User: What chemical problem does this site on the DM2 domain-containing protein from flowering plants (Mesangiospermae) pose for a nanobody?

Target: MSRVFVASRALMAAVSAAGKASSPSSPAASAAPKRGFQVPRPISPALRKFLGGPPSASRTDAMKKIWEHIKANDLQNPANKREINCDEKLKSIFNGKDKVEMMEIAKLLSPHFLKSN

Starting nanobody: QVQLQESGGGLVQPGGSLRLSCAASGSIGVILFAGWYRQAPGKQREPVAISAIDGSTNYAEPVKGRFTISRDNAQNKVYLQMNSLKPEDTAVYYCWLISDSVLRPSWGQGTQVTVSS

Predicted complex (target, then binder):
Amino acid sequence: MSRVFVASRALMAAVSAAGKASSPSSPAASAAPKRGFQVPRPISPALRKFLGGPPSASRTDAMKKIWEHIKANDLQNPANKREINCDEKLKSIFNGKDKVEMMEIAKLLSPHFLKSN
Amino acid sequence: QVQLQESGGGLVQPGGSLRLSCAASGSIGVILFAGWYRQAPGKQREPVAISAIDGSTNYAEPVKGRFTISRDNAQNKVYLQMNSLKPEDTAVYYCWLISDSVLRPSWGQGTQVTVSS
Repeated sequence: MSRVFVASRALMAAVSAAGKASSPSSPAASAAPKRGFQVPRPISPALRKFLGGPPSASRTDAMKKIWEHIKANDLQNPANKREINCDEKLKSIFNGKDKVEMMEIAKLLSPHFLKSN
Repeated sequence: QVQLQESGGGLVQPGGSLRLSCAASGSIGVILFAGWYRQAPGKQREPVAISAIDGSTNYAEPVKGRFTISRDNAQNKVYLQMNSLKPEDTAVYYCWLISDSVLRPSWGQGTQVTVSS
């Protein structure tokens, strides 16, 4: 009776031999490339500090966090909400600028994403 | 690449309304910012409206209370509802956006709006 579990072990070996069963399905096909921009990438030390420590972030998440920071700290110029009055945290990732335009944010953020490997 | 196509322009009487649409196509990803600029004959292109990633909006002073920007993130469309139109609103209206796939503004080709009796 205790060796009936051994027969189950053979069943488990068949499951692990399932590794022999299939090579990965066609890996290059149509599915892969549309997620590259949403995949976290290594980020600069300055952006890492701004985001609270992660070594990687996606472009989308970083932009959301920057915008959340701007809104939470009322950094938009009330007379011209397209203009952002940078605090010290934003200056650290926006080349020390005191003011940036909303359209500039993405351009100023882009260099903080590093190459993988 | 991202391509933008505006539609909905035309001739309208003072006090009338128009709704501009901007359809984005290509490898769009997530729209981070979107907006409208306009250029009247003999004048510099000027900002009209901006929609940020959190849905917050900003308007140029001459159009506040009359124009409304909106967007449909699922369909990658940006709209400008223009009410109480004035002859001074006559211009070519340009859509723009910044997406996480291209961290710089993409521009449409423009649509003419003419407000006259």

Expert: The largely helical site mixes methionines and aromatic rings with lysines and arginines, so a binder must cover greasy surface while accommodating positive charges. All structures and binding effects here are computed, not measured. Numbering runs sequentially along each chain, without an antibody scheme.

User: The first step is V30S with S56T. The binder's V30 rests on target T60, and S56 grazes target W67 and K71. Is binding lower or higher afterward?

Expert: Neither; it is predicted to be essentially the same, so the start remains the parent sequence. T56 lies against W67, while S30 has no steady contact. The pose shifts, and binder D100 trades its hydrogen bond to target T60 for one to Q38. Gains and losses may cancel.

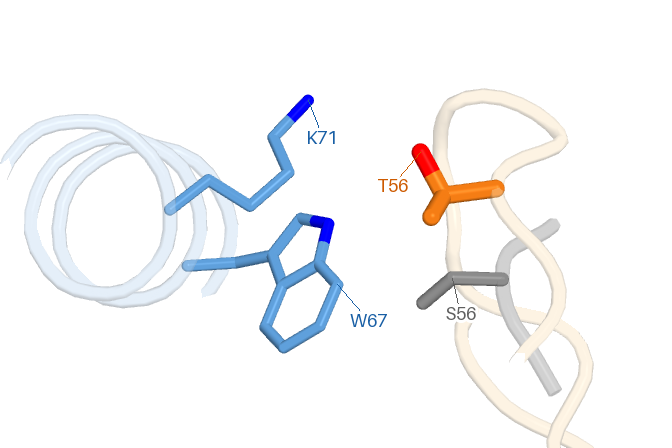
S56T beside target W67 and K71, with the old side chain gray, the new one orange and target residues blue. Each close-up shows one of several predicted models, with close polar atoms joined by dashes; the text follows the consensus of the predictions, so the two can differ.

User: Next are L32F in CDR1 and L103F in CDR3. L32 touches target M63, and L103 touches target R59, A106 and S110. I'm worried these might wreck binding. Should I be?

Expert: No, they are predicted to enhance it, and both enter the parent sequence. F32 covers target T60 and M63, while F103 meets R59, M63, A106 and L109. Binder N58 also gains a hydrogen bond to target R82. The rings plausibly cover more nonpolar surface, though neither can be credited alone.

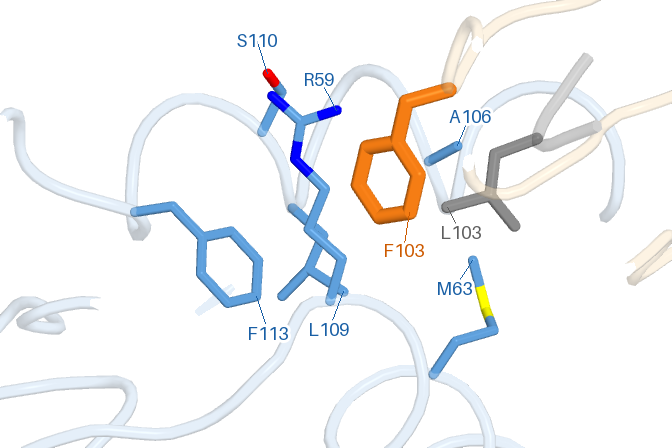
L103F among target R59, M63, A106, L109, S110 and F113.

User: The binder's F33 lies against target M63, W67, M102 and I105, and I98 against target M103. Is the F33M, I98W variant a stronger binder than the parent sequence?

Expert: No, it is predicted to be far weaker, with no reliable pose. Losing the ring at 33 could loosen the hydrophobic center, or tryptophan could crowd position 98.

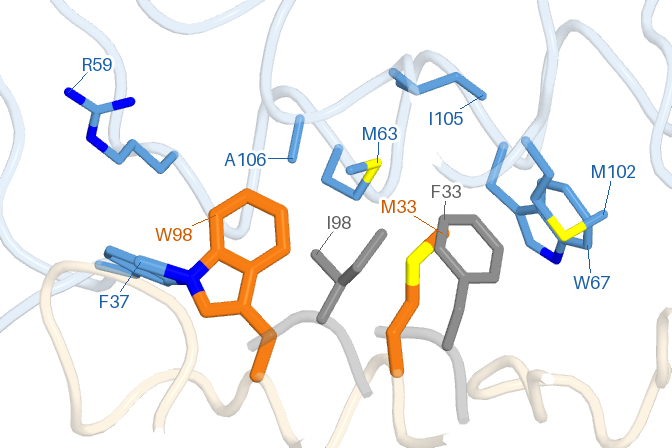
F33M and I98W with target M63, W67, M102 and I105.

User: Tell me plainly whether F32L with I98R helps or harms. F32 covers target T60 and M63, and I98 touches target M103.

Expert: It harms predicted binding badly, leaving the docking uncertain. The starting design accommodates leucine at 32, so suspicion falls more on arginine, which would bring a charge to a methionine patch.

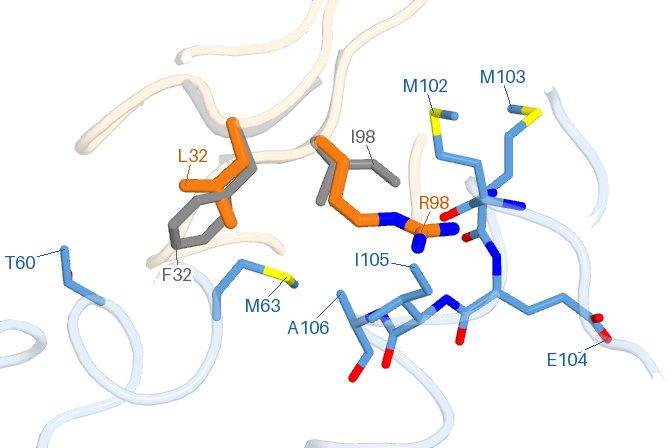
I98R and F32L, laid onto the parent pose, near target T60, M63 and M103.

User: Binder D100 touches target F37 and hydrogen-bonds to T60, while F103 contacts target R59, M63, A106 and L109. Is binding lower or higher after D100L and F103W?

Expert: Much lower in the prediction, and no dependable complex emerges. Leucine cannot make aspartate's side-chain hydrogen bond, and tryptophan may be too large for position 103.

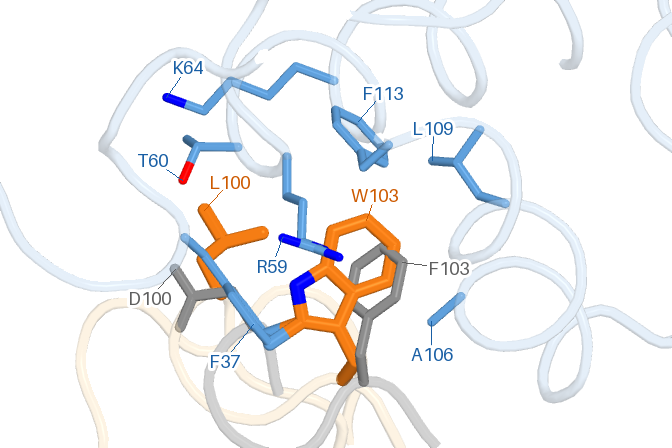
F103W and D100L with target F37, R59, T60, A106 and L109.

User: Binder V30 only brushes target Q38 and T60, and P105 sits on target M103. Should I worry about V30T with P105V?

Expert: No, binding is expected to improve, and both are carried forward. T30 still skims T60, V105 still sits on M103, and binder N58 loses its hydrogen bond to target R82. These contacts don't explain the gain.

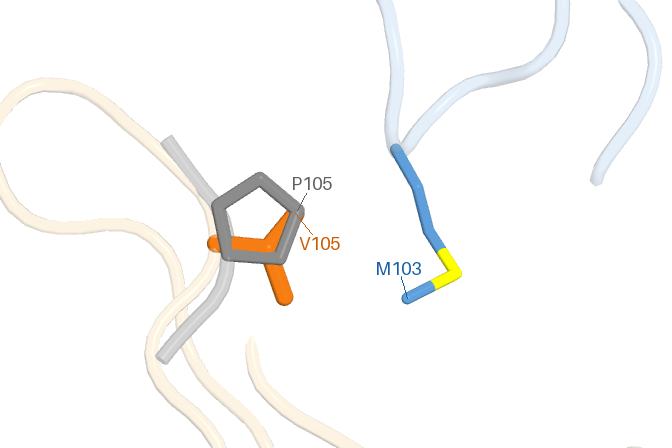
P105V beside target M103.

User: In CDR1, G29 grazes target F37, and F32 covers target T60 and M63. Is the G29Y, F32V variant stronger than the parent sequence?

Expert: No, it is modelled as far weaker, without a trustworthy pose. Valine may be too short to reach M63, or the loop may need glycine's flexibility.

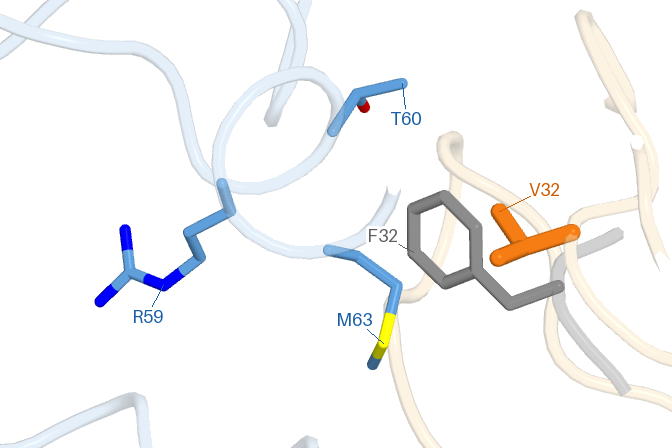
F32V near target R59, T60 and M63.

User: In CDR2, D54 leans on target W67 and forms a salt bridge with K71, while N58 touches target K81. Do D54N and N58A help or harm?

Expert: They harm predicted binding, so the parent sequence stays. N54 touches and hydrogen-bonds to W67, and A58 still meets K81, but the salt bridge is gone. Losing a negative charge beside lysine is a plausible cost, although trimming N58 could contribute.

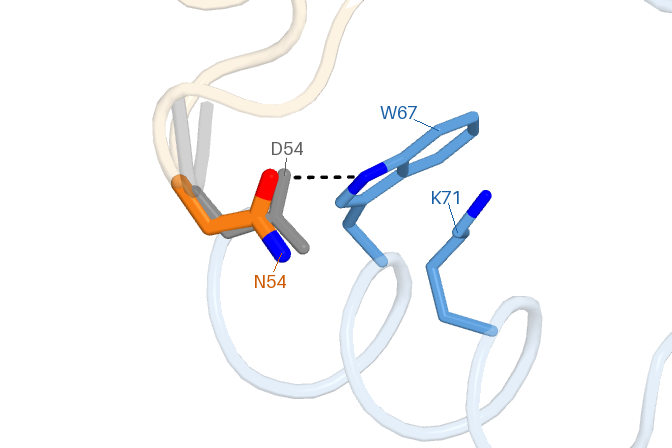
D54N with target W67 and K71, the old binder laid onto the new pose.

User: Binder I53 also rests on target W67. Is binding lower or higher when I53V accompanies D54N, which removes that charge beside K71?

Expert: Far lower, by computation, with no settled pose. D54N still allows docking in the previous step, so shortening I53 probably adds to the damage, perhaps by covering less of W67.

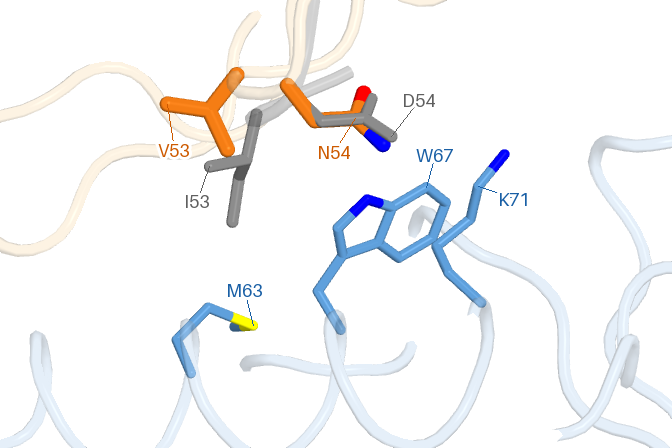
D54N and I53V, laid onto the parent pose, near target M63, W67 and K71.

User: Binder F33 contacts target M63, W67 and M102, and W96 contacts target M103. Is there reason to worry about F33I with W96V?

Expert: Yes, binding is predicted to worsen, and both are dropped. I33 touches target M102 and M103 but no longer M63 or W67. V96 keeps its contact with target M103, while the binder's framework Y37 and W107 lose theirs. The smaller side chains seem to fill this hydrophobic center less well.

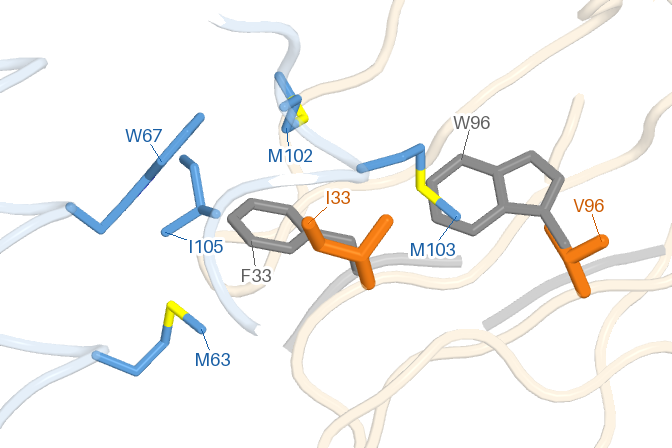
F33I and W96V among target M63, W67, M102 and M103.

User: Binder F32 covers target T60 and M63, and S56 is barely within reach of target W67 and K71. Is the F32W, S56W variant stronger than the parent sequence?

Expert: No, it is predicted to be weaker. W32 adds target K64, and W56 spreads over W67, Q76, K81 and M102. However, binder I53 comes off target W67 and N58 off K81, suggesting that the added bulk displaces useful neighbors.

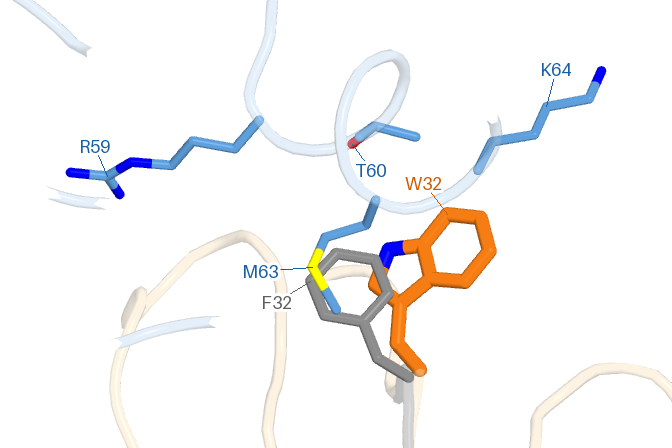
F32W with target R59, T60, M63 and K64.

User: Binder S101 touches target F37, and F103 sits among target R59, M63, A106, L109, S110 and F113. Plainly, do S101I and F103Y help or harm?

Expert: They harm severely in the model, which finds no convincing placement. Tyrosine's hydroxyl may fit poorly in that mostly nonpolar pocket, or branched isoleucine may disturb CDR3.

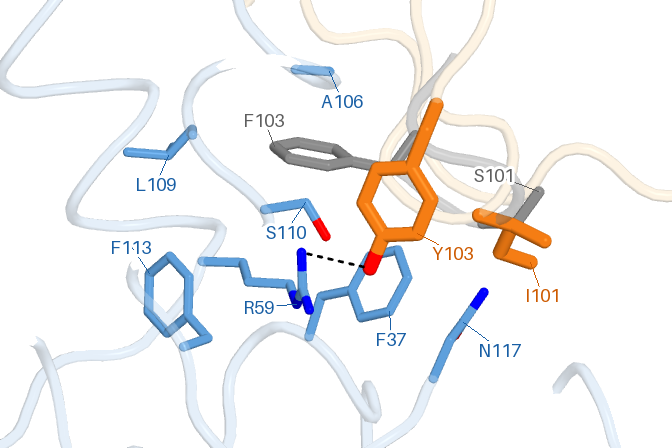
F103Y and S101I with target F37, R59, A106, L109 and F113.

User: Binder S27 just grazes target F37, and F103 occupies that pocket by target A106 and L109. Is binding lower or higher after S27R and F103M?

Expert: It is predicted to be much higher, and this becomes the parent sequence. R27 lies against target F37. The binder's M103 contacts target R59, A106, L109 and S110 and makes a backbone-to-backbone hydrogen bond with K107. Binder F32 and D100 also reach target R59. Flexible methionine may let CDR3 settle closer, and arginine suits an aromatic face, but their shares cannot be separated.

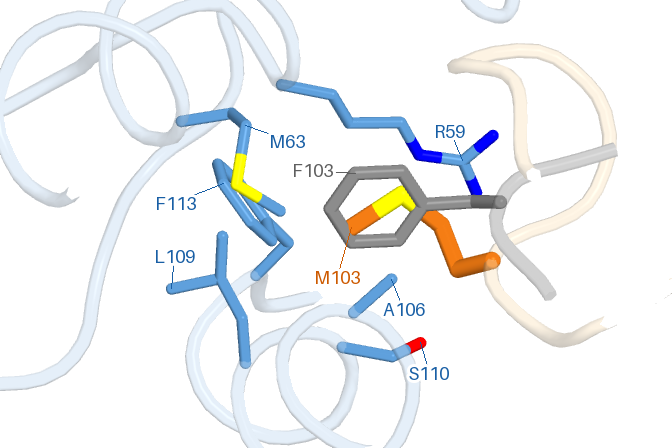
F103M among target R59, M63, A106, L109, S110 and F113.

User: Binder R27 and S101 both touch target F37. I'm worried R27F with S101V might hurt. Should I be?

Expert: Yes, computed binding declines, so neither is kept. F27 meets target R35 instead, and although V101 stays on F37, binder D100 loses contact with it. Poorer coverage of that ring may be the cost.

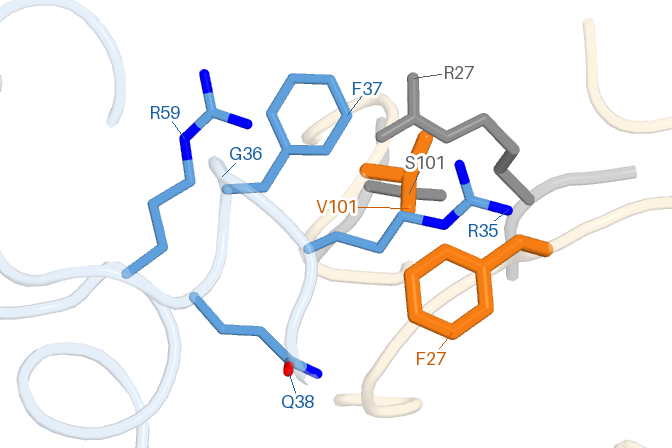
R27F and S101V near target R35, F37, Q38 and R59.

User: Binder F32 contacts target R59, T60 and M63, and I53 contacts target K64 and W67. Is the F32E, I53E variant stronger than the parent sequence?

Expert: No, it is expected to be far weaker, and its pose is unresolved. Despite the nearby positive charges, the glutamates would sit against M63 and W67, where shedding water is probably costly.

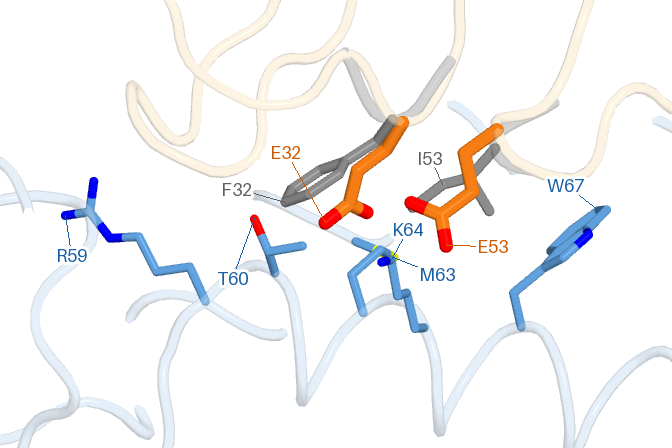
F32E and I53E, laid onto the parent pose, near target R59, M63, K64 and W67.

User: Binder F33 meets target M63, W67 and M102, while D54 touches and hydrogen-bonds to W67. Tell me whether F33W with D54Y helps or harms.

Expert: It harms predicted binding greatly, with no credible docking. Two larger side chains may crowd W67, and aspartate's charge is lost too.

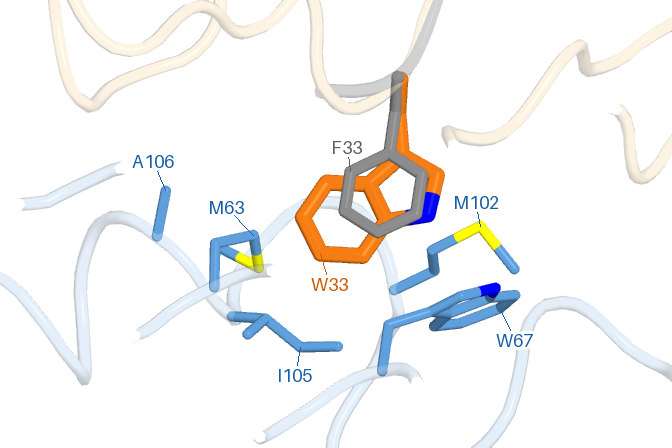
F33W, laid onto the parent pose, among target M63, W67, M102 and I105.

User: Binder R27 rests on target F37, and V105 on target M103. Is binding lower or higher after R27M and V105L?

Expert: Predicted binding is far lower, and no pose holds up. Methionine lacks arginine's attraction to an aromatic ring, and leucine may fit less well than the compact proline or valine, but the cause is uncertain.

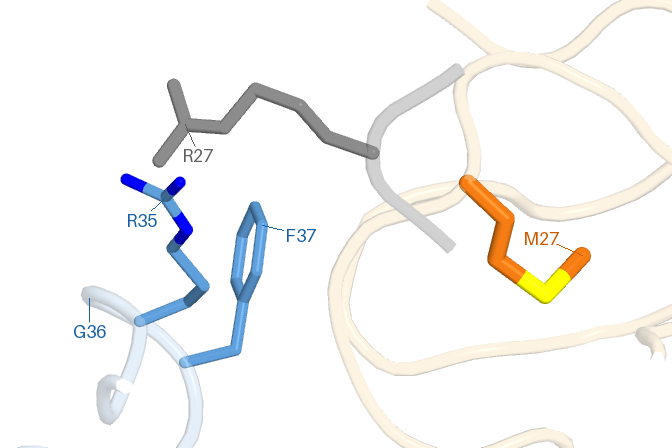
R27M beside target R35, G36 and F37.

User: Which design is best overall, and what does this target want?

Expert: The best carries S27R, V30T, L32F, L103M and P105V. It is predicted to bind far better than the start, with a confidently modelled interface.

Final nanobody: QVQLQESGGGLVQPGGSLRLSCAASGRIGTIFFAGWYRQAPGKQREPVAISAIDGSTNYAEPVKGRFTISRDNAQNKVYLQMNSLKPEDTAVYYCWLISDSVMRVSWGQGTQVTVSS

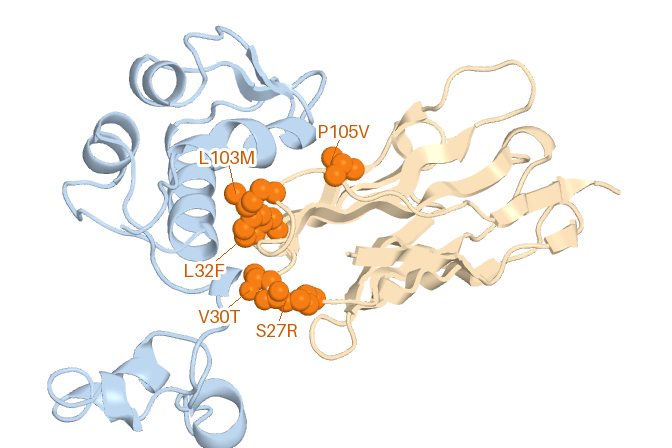
The whole final complex, with the target pale blue, the binder pale orange and side chains that differ from the start as orange spheres.

The predictions favor well-fitted hydrophobic cover for target M63, W67, M102 and M103. On the binder, that means phenylalanines at 32 and 33, isoleucine at 53, and Y37, W96, I98, V105 and W107 gathered around the target's M103. Binder position 103 does best as a flexible methionine beside target A106 and L109.

At the edges, they favor polar side chains on the binder: R27 and S101 against target F37, D100 hydrogen-bonding to target T60, and D54 by target W67 and K71.

They disfavor charges at binder positions 32, 53 and 98, larger rings at 32, 33 and 103, and shrinking the central hydrophobic residues. Because every step pairs two mutations, each preference at a single position remains an inference.